Client: The target is an ADP-ribosylation/Crystallin J1 protein from Rhodococcus sp. AW25M09, possibly just one domain of it.

Its sequence is: MRATTLPHGLDVGAAVATTAGRLRADCVIHTVGPRYSPHEDRSELLRSCYARSLALAASMNLKSIAFPLISGGSYGWPMHDAVTQQVVAVKAARPSVELVMLVAYSRESADLTRRLVG

The starting nanobody is: EVQLQASGGGLVQAGGSLRLSCAASRSISSFLALGWYRQAPGKQRELVASILSGGSTLYPDSVKGRFAISRDNAENTVYLQMNSLKPEDTAVYYCNTIASTLRSFWGQGTQVTVSS

In silico complex, binder last:
């Protein structure tokens, strides 16, 4: 698979890796989260963002990965729903990386994530 | 293919209780998550309860302390116990599962109407 930095044609739910530039990381994995829809269930695409990113991290033999709450904020996923999808997808992937970090931007989101992870 | 059949909705006065049921066509013991959503007229669908395979539950503040999700693996049924109902709880309620394949399955809705 050809790595691209910022592909225009990256499908929703897909993931690609690029160099990290100035970041304190080995690479950046880019994924396109779905916008929330009142008329169709796009949660499978949201879960694919996590699954494909974890598969990429494993294939690159990375030791750790950090995720924001994908599709939260301006993409409109209600926080409780987004956290549920994130935890389900990460647990189901049974990742081989040593550390998966779920980065929360609010105390409320962090508390919900901690509750579901157990 | 998983089929879900939600039932138990109806008309109830404020302060009352209802218990919704969602019967699954397959064993629910292996599902990654079971959940209830609701959608009121003119509003977006929202999650009101989820239970993960490990037993952890999550509720938004609007229903926390009043709603309880549970499951009965022997009956292949998911429940939503709704107590202290308010007019703003009026909505069509849907059950949802995430199977071990990471696919989502949805039931048909059941109407809950809470009168003041």
């Amino acid at each position: 698979m050809r790595a691209t930095t910022l592909p225009h044609g990256l499908d929703v739910g897909a993931a690609v890796a690029t160099t990290a530039g100035r970041l304190r990381a080995d690479c950046v994995i880019h994924t396109v989260g779905p916008r929330y829809s009142p008329h169709e269930d796009r949660s499978e695409l949201l879960r694919s963002c996590y699954a494909r990113s974890l598969a990429l991290a494993a294939s690159m033999n990375l030791k750790s990965i950090a995720f924001p709450l994908i599709s939260g904020g301006s993409y409109g996923w209600p926080m409780h729903d987004a956290v549920t999808q994130q935890v389900v997808a990460v647990k189901a992937a049974r990742p081989s990386v040593e550390l998966v970090m779920l980065v929360a931007y609010s105390r409320e989101s962090a508390d919900l994530t901690r509750r579901l992870v157990g | 293919e998983v089929q879900l059949q939600a039932s138990g909705g109806g008309l109830v006065q404020a302060g009352g209780s209802l218990r919704l049921s969602c019967a699954a066509s397959r064993s629910i013991s292996s599902f990654l998550a079971l959940g209830w959503y609701r959608q009121a007229p003119g509003k977006q669908r929202e999650l009101v309860a989820s239970i993960l395979s490990g037993g952890s539950t999550l509720y938004p503040d609007s229903v926390k302390g009043r709603f309880a999700i549970s499951r009965d693996n022997a009956e292949n049924t998911v429940y939503l116990q709704m107590n202290s109902l308010k007019p703003e709880d009026t909505a069509v309620y849907y059950c949802n599962t995430i199977a071990s394949t990471l696919r989502s399955f949805w039931g048909q809705g059941t109407q809950v109407t809470v009168s003041s």

Where is the site?

Consultant: It is a largely helical surface covering target residues S43 to R47, H80 to A92 and E108 to L116, plus the loop from Y36 to D41. The binder meets it with CDR2, CDR3, framework residues and a little of CDR1. Numbering is sequential along each chain, not an antibody scheme. All structures and binding effects here are computed, with no experimental test behind them.

Client: The starting nanobody is our first parent sequence. What does S56A/A99T/R103K do in round one?

Consultant: It is predicted to leave the complex about as stable, so the parent sequence stays. In CDR2, alanine rests against target L116 as serine does. In CDR3, position 99 makes no lasting contact, and K103 turns packing against target E44 into a salt bridge, without net benefit.

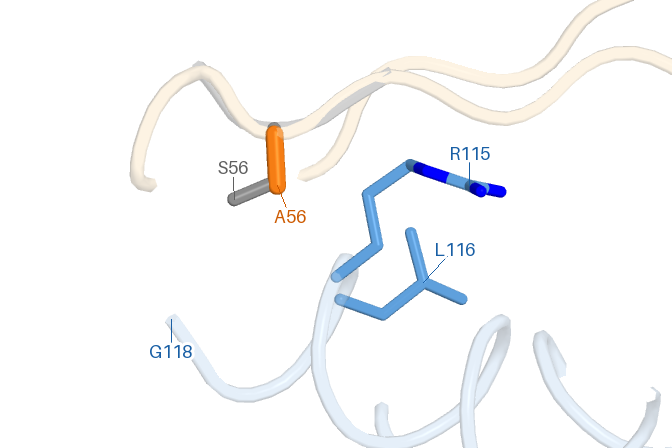
S56A near target R115, L116 and G118, with the old side chain gray, the new one orange and target residues blue. Each close-up shows one of several predicted models, with close polar atoms joined by dashes; the text goes by what most predictions agree on, which may be fewer bonds.

Client: What about G54D, in CDR2?

Consultant: Predicted stability hardly moves, and the substitution is not kept. Glycine has no steady partner, whereas aspartate forms a salt bridge with target K91. The charges match, but the cost of shedding water may offset their attraction.

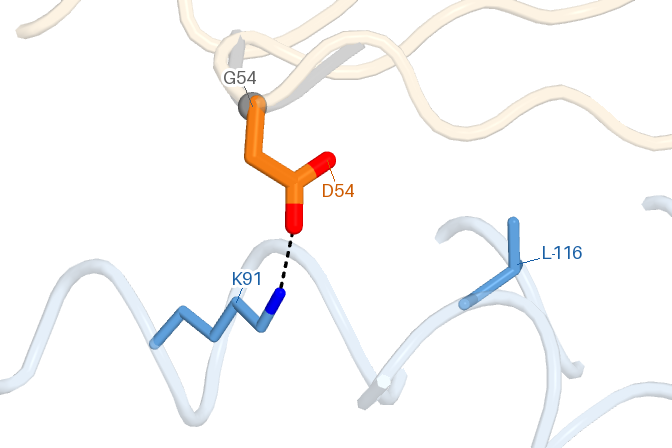
G54D with target K91 and L116.

Client: And S53R/S56P/S104T?

Consultant: This set is predicted to stabilize the complex and becomes the parent sequence. R53 has no steady contact, and P56 still lies against target L116. In CDR3, T104 keeps serine's hydrogen bonds to target S43, R47 and E44 but drops the one to D41. The contacts don't explain the gain; proline may stiffen CDR2, though no substitution is tested alone.

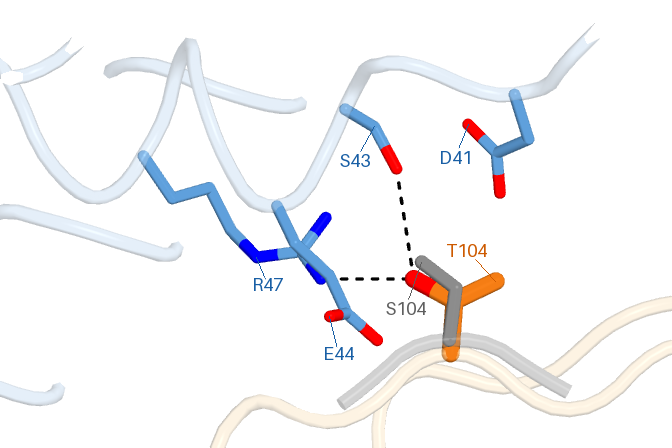
S104T with target D41, S43, E44 and R47.

Client: What does G54D do on this parent sequence?

Consultant: Here it is predicted to stabilize the complex, and it is carried forward. The salt bridge to target K91 forms again, but now binder L52 trades target V87 for K91, and binder T57 gains hydrogen bonds to target R115. Binder K64 also stops crowding the like-charged R115, although binder L102 loses target A92. The aspartate's value seems to depend on how the surrounding loop sits.

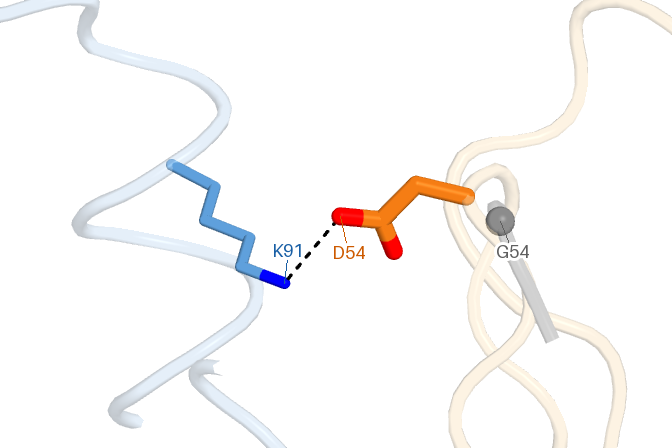
G54D beside target K91.

Client: How does R53F/D54Y/L102M fare?

Consultant: It is predicted to destabilize the complex and is dropped. F53 escapes arginine's proximity to the positive target R94, and both aromatics lean on target K91, with Y54 also reaching L116. In CDR3, M102 adds packing against target R47, A89 and A92. However, the K91 salt bridge disappears, as does binder S50's hydrogen bond to target T84. The extra packing may not repay those losses.

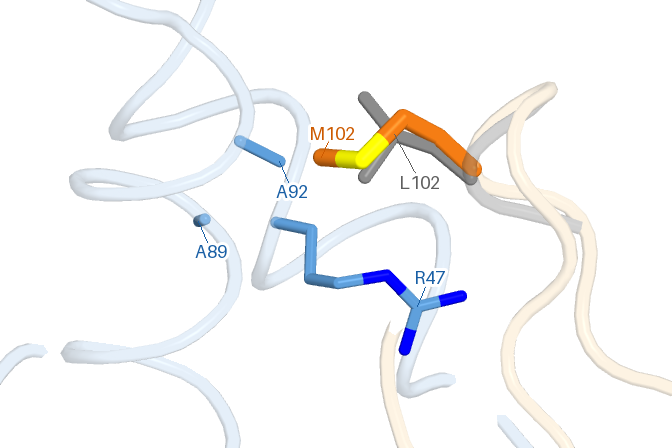
L102M with target R47, A89 and A92.

Client: Next is L52I/D54Y/L58A, all in CDR2.

Consultant: The prediction is that it strongly destabilizes the complex. I52 stays on target V88 and L116 but exchanges K91 for T84 and V87, while Y54 only grazes K91. Alanine is too short to reproduce L58's packing against target H80, L112 and L116. Losing both that nonpolar cover and the salt bridge is a plausible cause.

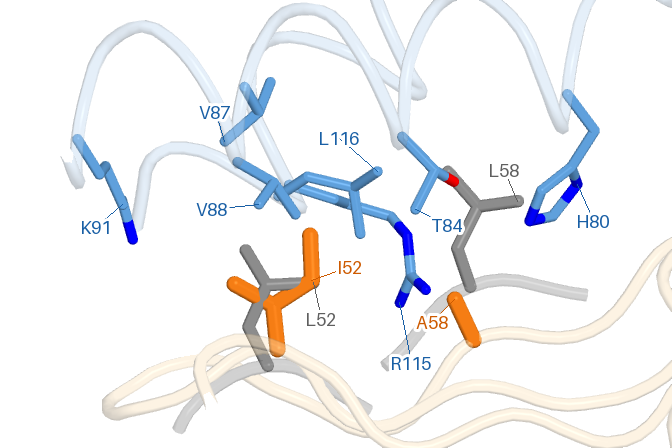
L52I and L58A with target H80, T84, V87, V88, K91, R115 and L116.

Client: What happens with P56G/R103K/T104S?

Consultant: These substitutions are predicted to destabilize the complex. S104 regains the hydrogen bond to target D41, and K103 sits closer against target E44. But G56 nearly loses target L116, and binder T57's bonds to target R115 vanish. Glycine may leave CDR2 too flexible.

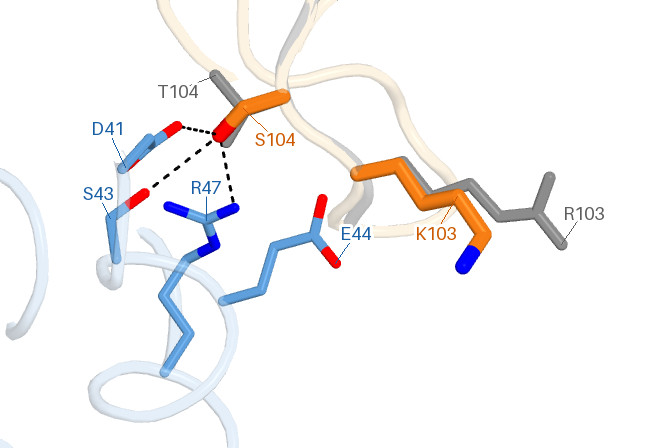
T104S and R103K with target D41, S43, E44 and R47.

Client: And L52R alone?

Consultant: It is predicted to destabilize the complex severely, and the model finds no reliable binding arrangement. Leucine nestles among target V88, K91 and L116. Arginine would bring a positive charge into a mostly nonpolar spot beside a lysine, which probably explains the result.

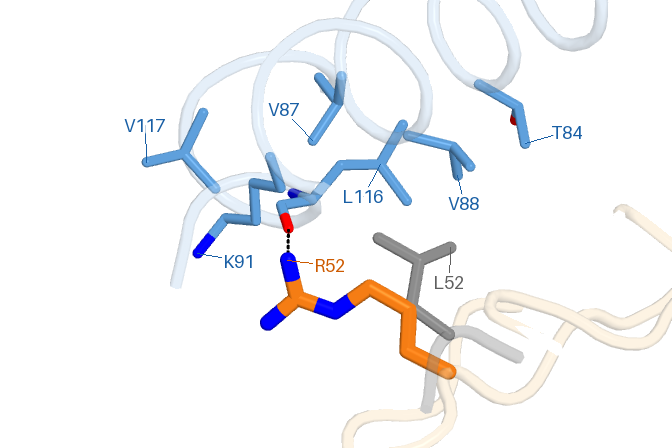
L52R with target T84, V87, V88, K91, L116 and V117.

Client: What about S100A/R103K/T104S, in CDR3?

Consultant: Predicted stability is essentially unchanged, so the parent sequence stays. Position 100 has no steady partner either way, while K103 and S104 make the same contacts as in round seven. Since that pair is tolerated here, P56G is the likelier cause of the earlier loss.

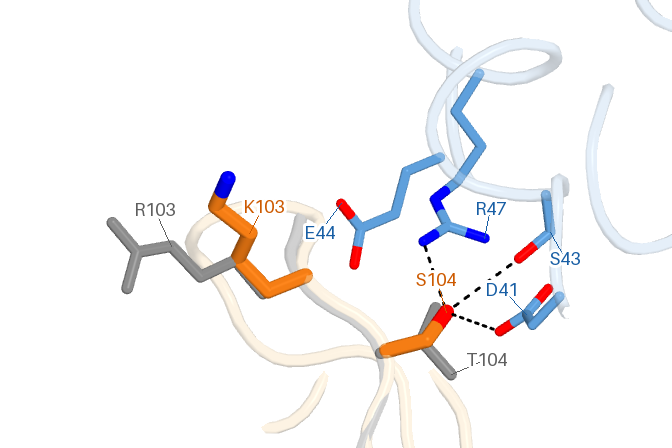
T104S and R103K near target D41, S43, E44 and R47.

Client: What does T57S/L58E/R103Y give?

Consultant: A large predicted destabilization of the complex. E58 forms a salt bridge with target R115 but leaves H80, and it places a charge against target L112 and L116. S57 loses threonine's bonds to R115, and Y103, like arginine, only brushes the target. Binder D54's bridge to target K91 also breaks, so the new charge pair seems to come at the expense of CDR2's overall fit.

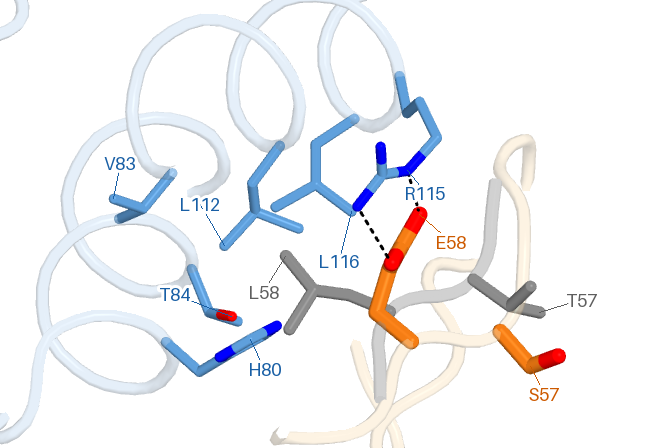
L58E and T57S with target H80, V83, T84, L112, R115 and L116.

Client: And R103P by itself?

Consultant: The complex is predicted to be sharply destabilized. Arginine only skims target E44 and R47, and proline has no steady contact, but the effects spread. In the framework, binder Y37 loses target D81, and binder R45 loses its backbone bond to target Y36. Lysine is tolerated here, so proline's constrained backbone may reshape CDR3 and shift the whole binder.

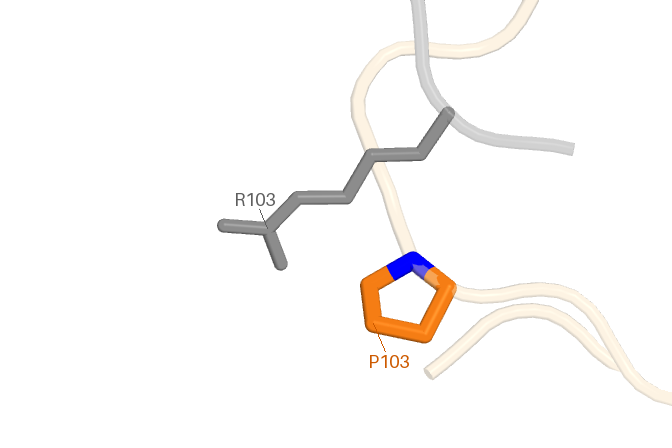
R103P, with the old binder laid onto the new pose and no target residue close enough to draw.

Client: How about L34G/I98V/R103K?

Consultant: It is predicted neither to stabilize nor to destabilize the complex, and is not kept. Position 34 in CDR1 has no steady target contact. In CDR3, the shorter V98 keeps target R47 but loses V88, while K103 lies against target E44. Those small changes appear to be tolerated together.

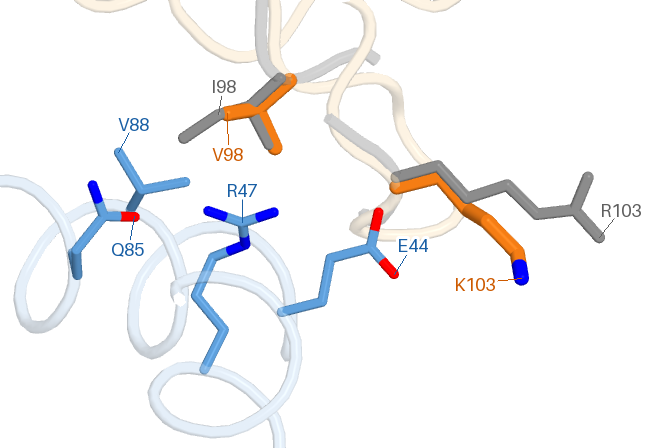
I98V and R103K with target E44, R47, Q85 and V88.

Client: What does L32E/S50A/S100P do?

Consultant: It is predicted to stabilize the complex, giving a new parent sequence. In CDR1, position 32 shifts from target V88 to A92. A50 gives up the hydrogen bond to target T84, and P100 has no steady contact. Binder D54 and L102 gain packing on target K91 and A92 respectively, while binder Y59 loses its backbone bond to target H80. Proline might preorganize CDR3, and glutamate might suit the positive target K91 and R94, but the credit can't be divided.

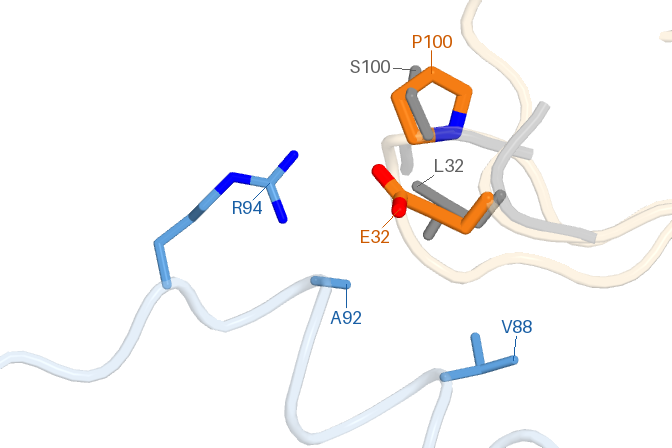
L32E and S100P with target V88, A92 and R94.

Client: And Y59H, in CDR2?

Consultant: The predicted effect on stability is negligible, so tyrosine stays. Either ring makes only glancing contact with target H80, suggesting that this side chain contributes little.

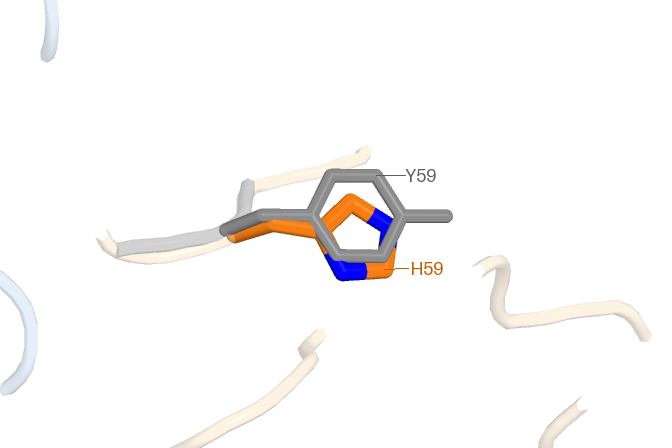
Y59H, with no target residue close enough to draw.

Client: What about L52E/P56Q/L102H?

Consultant: It is predicted to destabilize the complex greatly, with no dependable pose to inspect. In the parent sequence, L52 and P56 cover target L116, L52 also meets V88 and K91, and L102 touches target A92. All three become polar or charged. Together with L52R, this suggests that position 52 dislikes either charge, though L52E is not isolated.

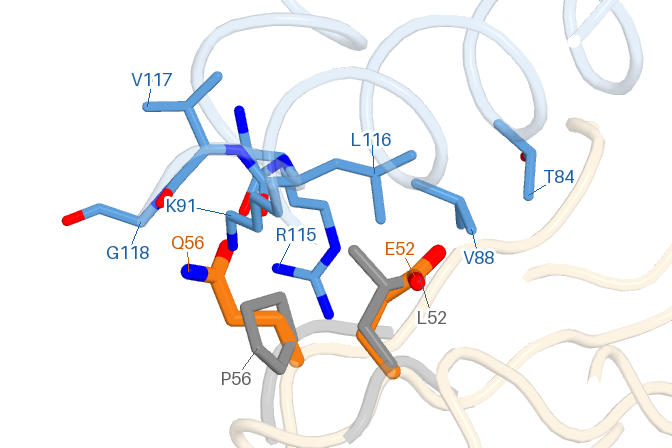
L52E and P56Q laid onto the earlier design's pose, near target T84, V88, K91, R115, L116, V117 and G118.

Client: How does L58S/L102V/R103N compare?

Consultant: Destabilization of the complex is predicted, so the parent sequence stands. S58 keeps target L116 but loses H80 and L112. V102 loses the backbone bond to target R47 and the packing on A92. N103 lacks the salt bridge that R103 makes with target E44 in this parent sequence. Each shorter side chain gives something up, and any could contribute.

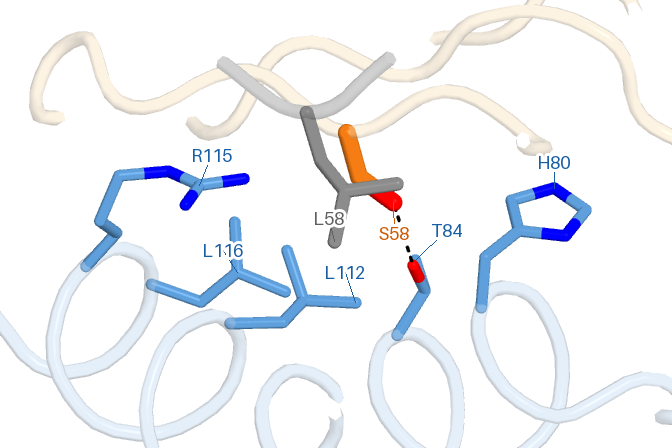
L58S with target H80, T84, L112, R115 and L116.

Client: And P56G/L102T/T104I?

Consultant: This combination is predicted to destabilize the complex heavily, and its placement is too uncertain to read contacts from. Isoleucine lacks the hydroxyl that suits T104 to target S43 and R47. Glycine removes the ring resting on target L116, and T102 shortens the side chain that reaches target A92. All three are plausible costs.

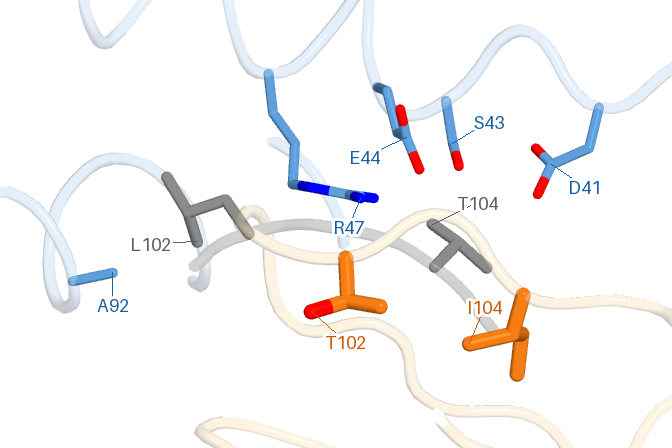
T104I and L102T laid onto the earlier design's pose, near target D41, S43, E44, R47 and A92.

Client: What about T57E/L58Q/T104L?

Consultant: It is predicted to strongly destabilize the complex, and no trustworthy pose emerges. T57 has only faint contact with target R115 and L116 in this parent sequence. The likelier problems are a polar glutamine replacing L58 against target L112 and L116, and a leucine at 104 whose side chain cannot hydrogen bond.

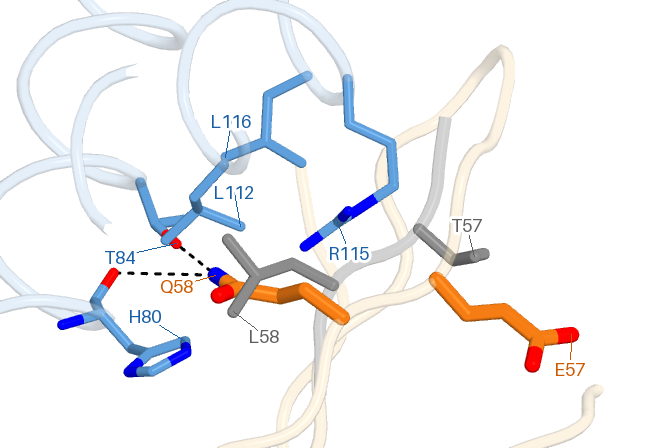
L58Q and T57E with target H80, T84, L112, R115 and L116.

Client: Which design is best overall?

Consultant: The parent sequence from round thirteen, carrying L32E/S50A/S53R/G54D/S56P/S100P/S104T. Its complex is predicted to be far more stable than the starting one, with a confidently modeled interface.

Its sequence is: EVQLQASGGGLVQAGGSLRLSCAASRSISSFEALGWYRQAPGKQRELVAAILRDGPTLYPDSVKGRFAISRDNAENTVYLQMNSLKPEDTAVYYCNTIAPTLRTFWGQGTQVTVSS

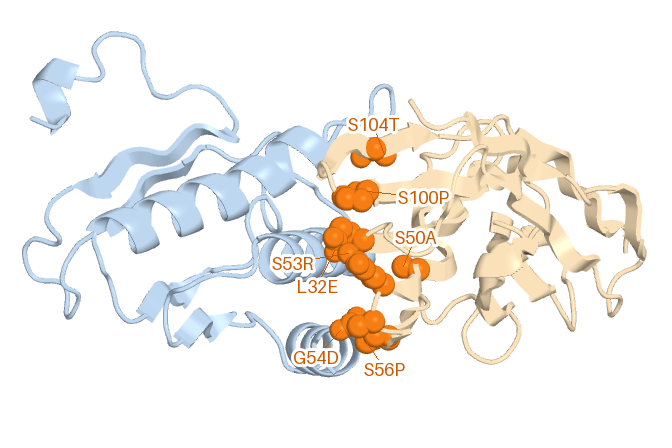
The whole final complex, with the target pale blue, the binder pale orange and side chains that differ from the start as orange spheres.

Client: So what does this target want from a binder?

Consultant: The predictions favor nonpolar CDR2 side chains over the target's V88, L112 and L116: leucine at binder positions 52 and 58, with proline at 56. At the edge of that patch, they favor aspartate at 54 facing target K91, given a suitable surrounding loop.

In CDR3, they favor a small hydroxyl side chain at 104 for target S43 and R47, leucine at 102 reaching A92, and arginine or lysine at 103 near E44. The framework supplies the remaining support, with binder Y37 on target D81, L47 on H80 and D81, and W106 on D41, though these are never varied.

They disfavor charge at 52 and proline at 103. Less directly, because these come in combinations, they disfavor small or polar residues at 58, glycine at 56, tyrosine at 54 and nonpolar residues at 104. A new salt bridge alone does not ensure a predicted gain, especially when the neighboring packing suffers.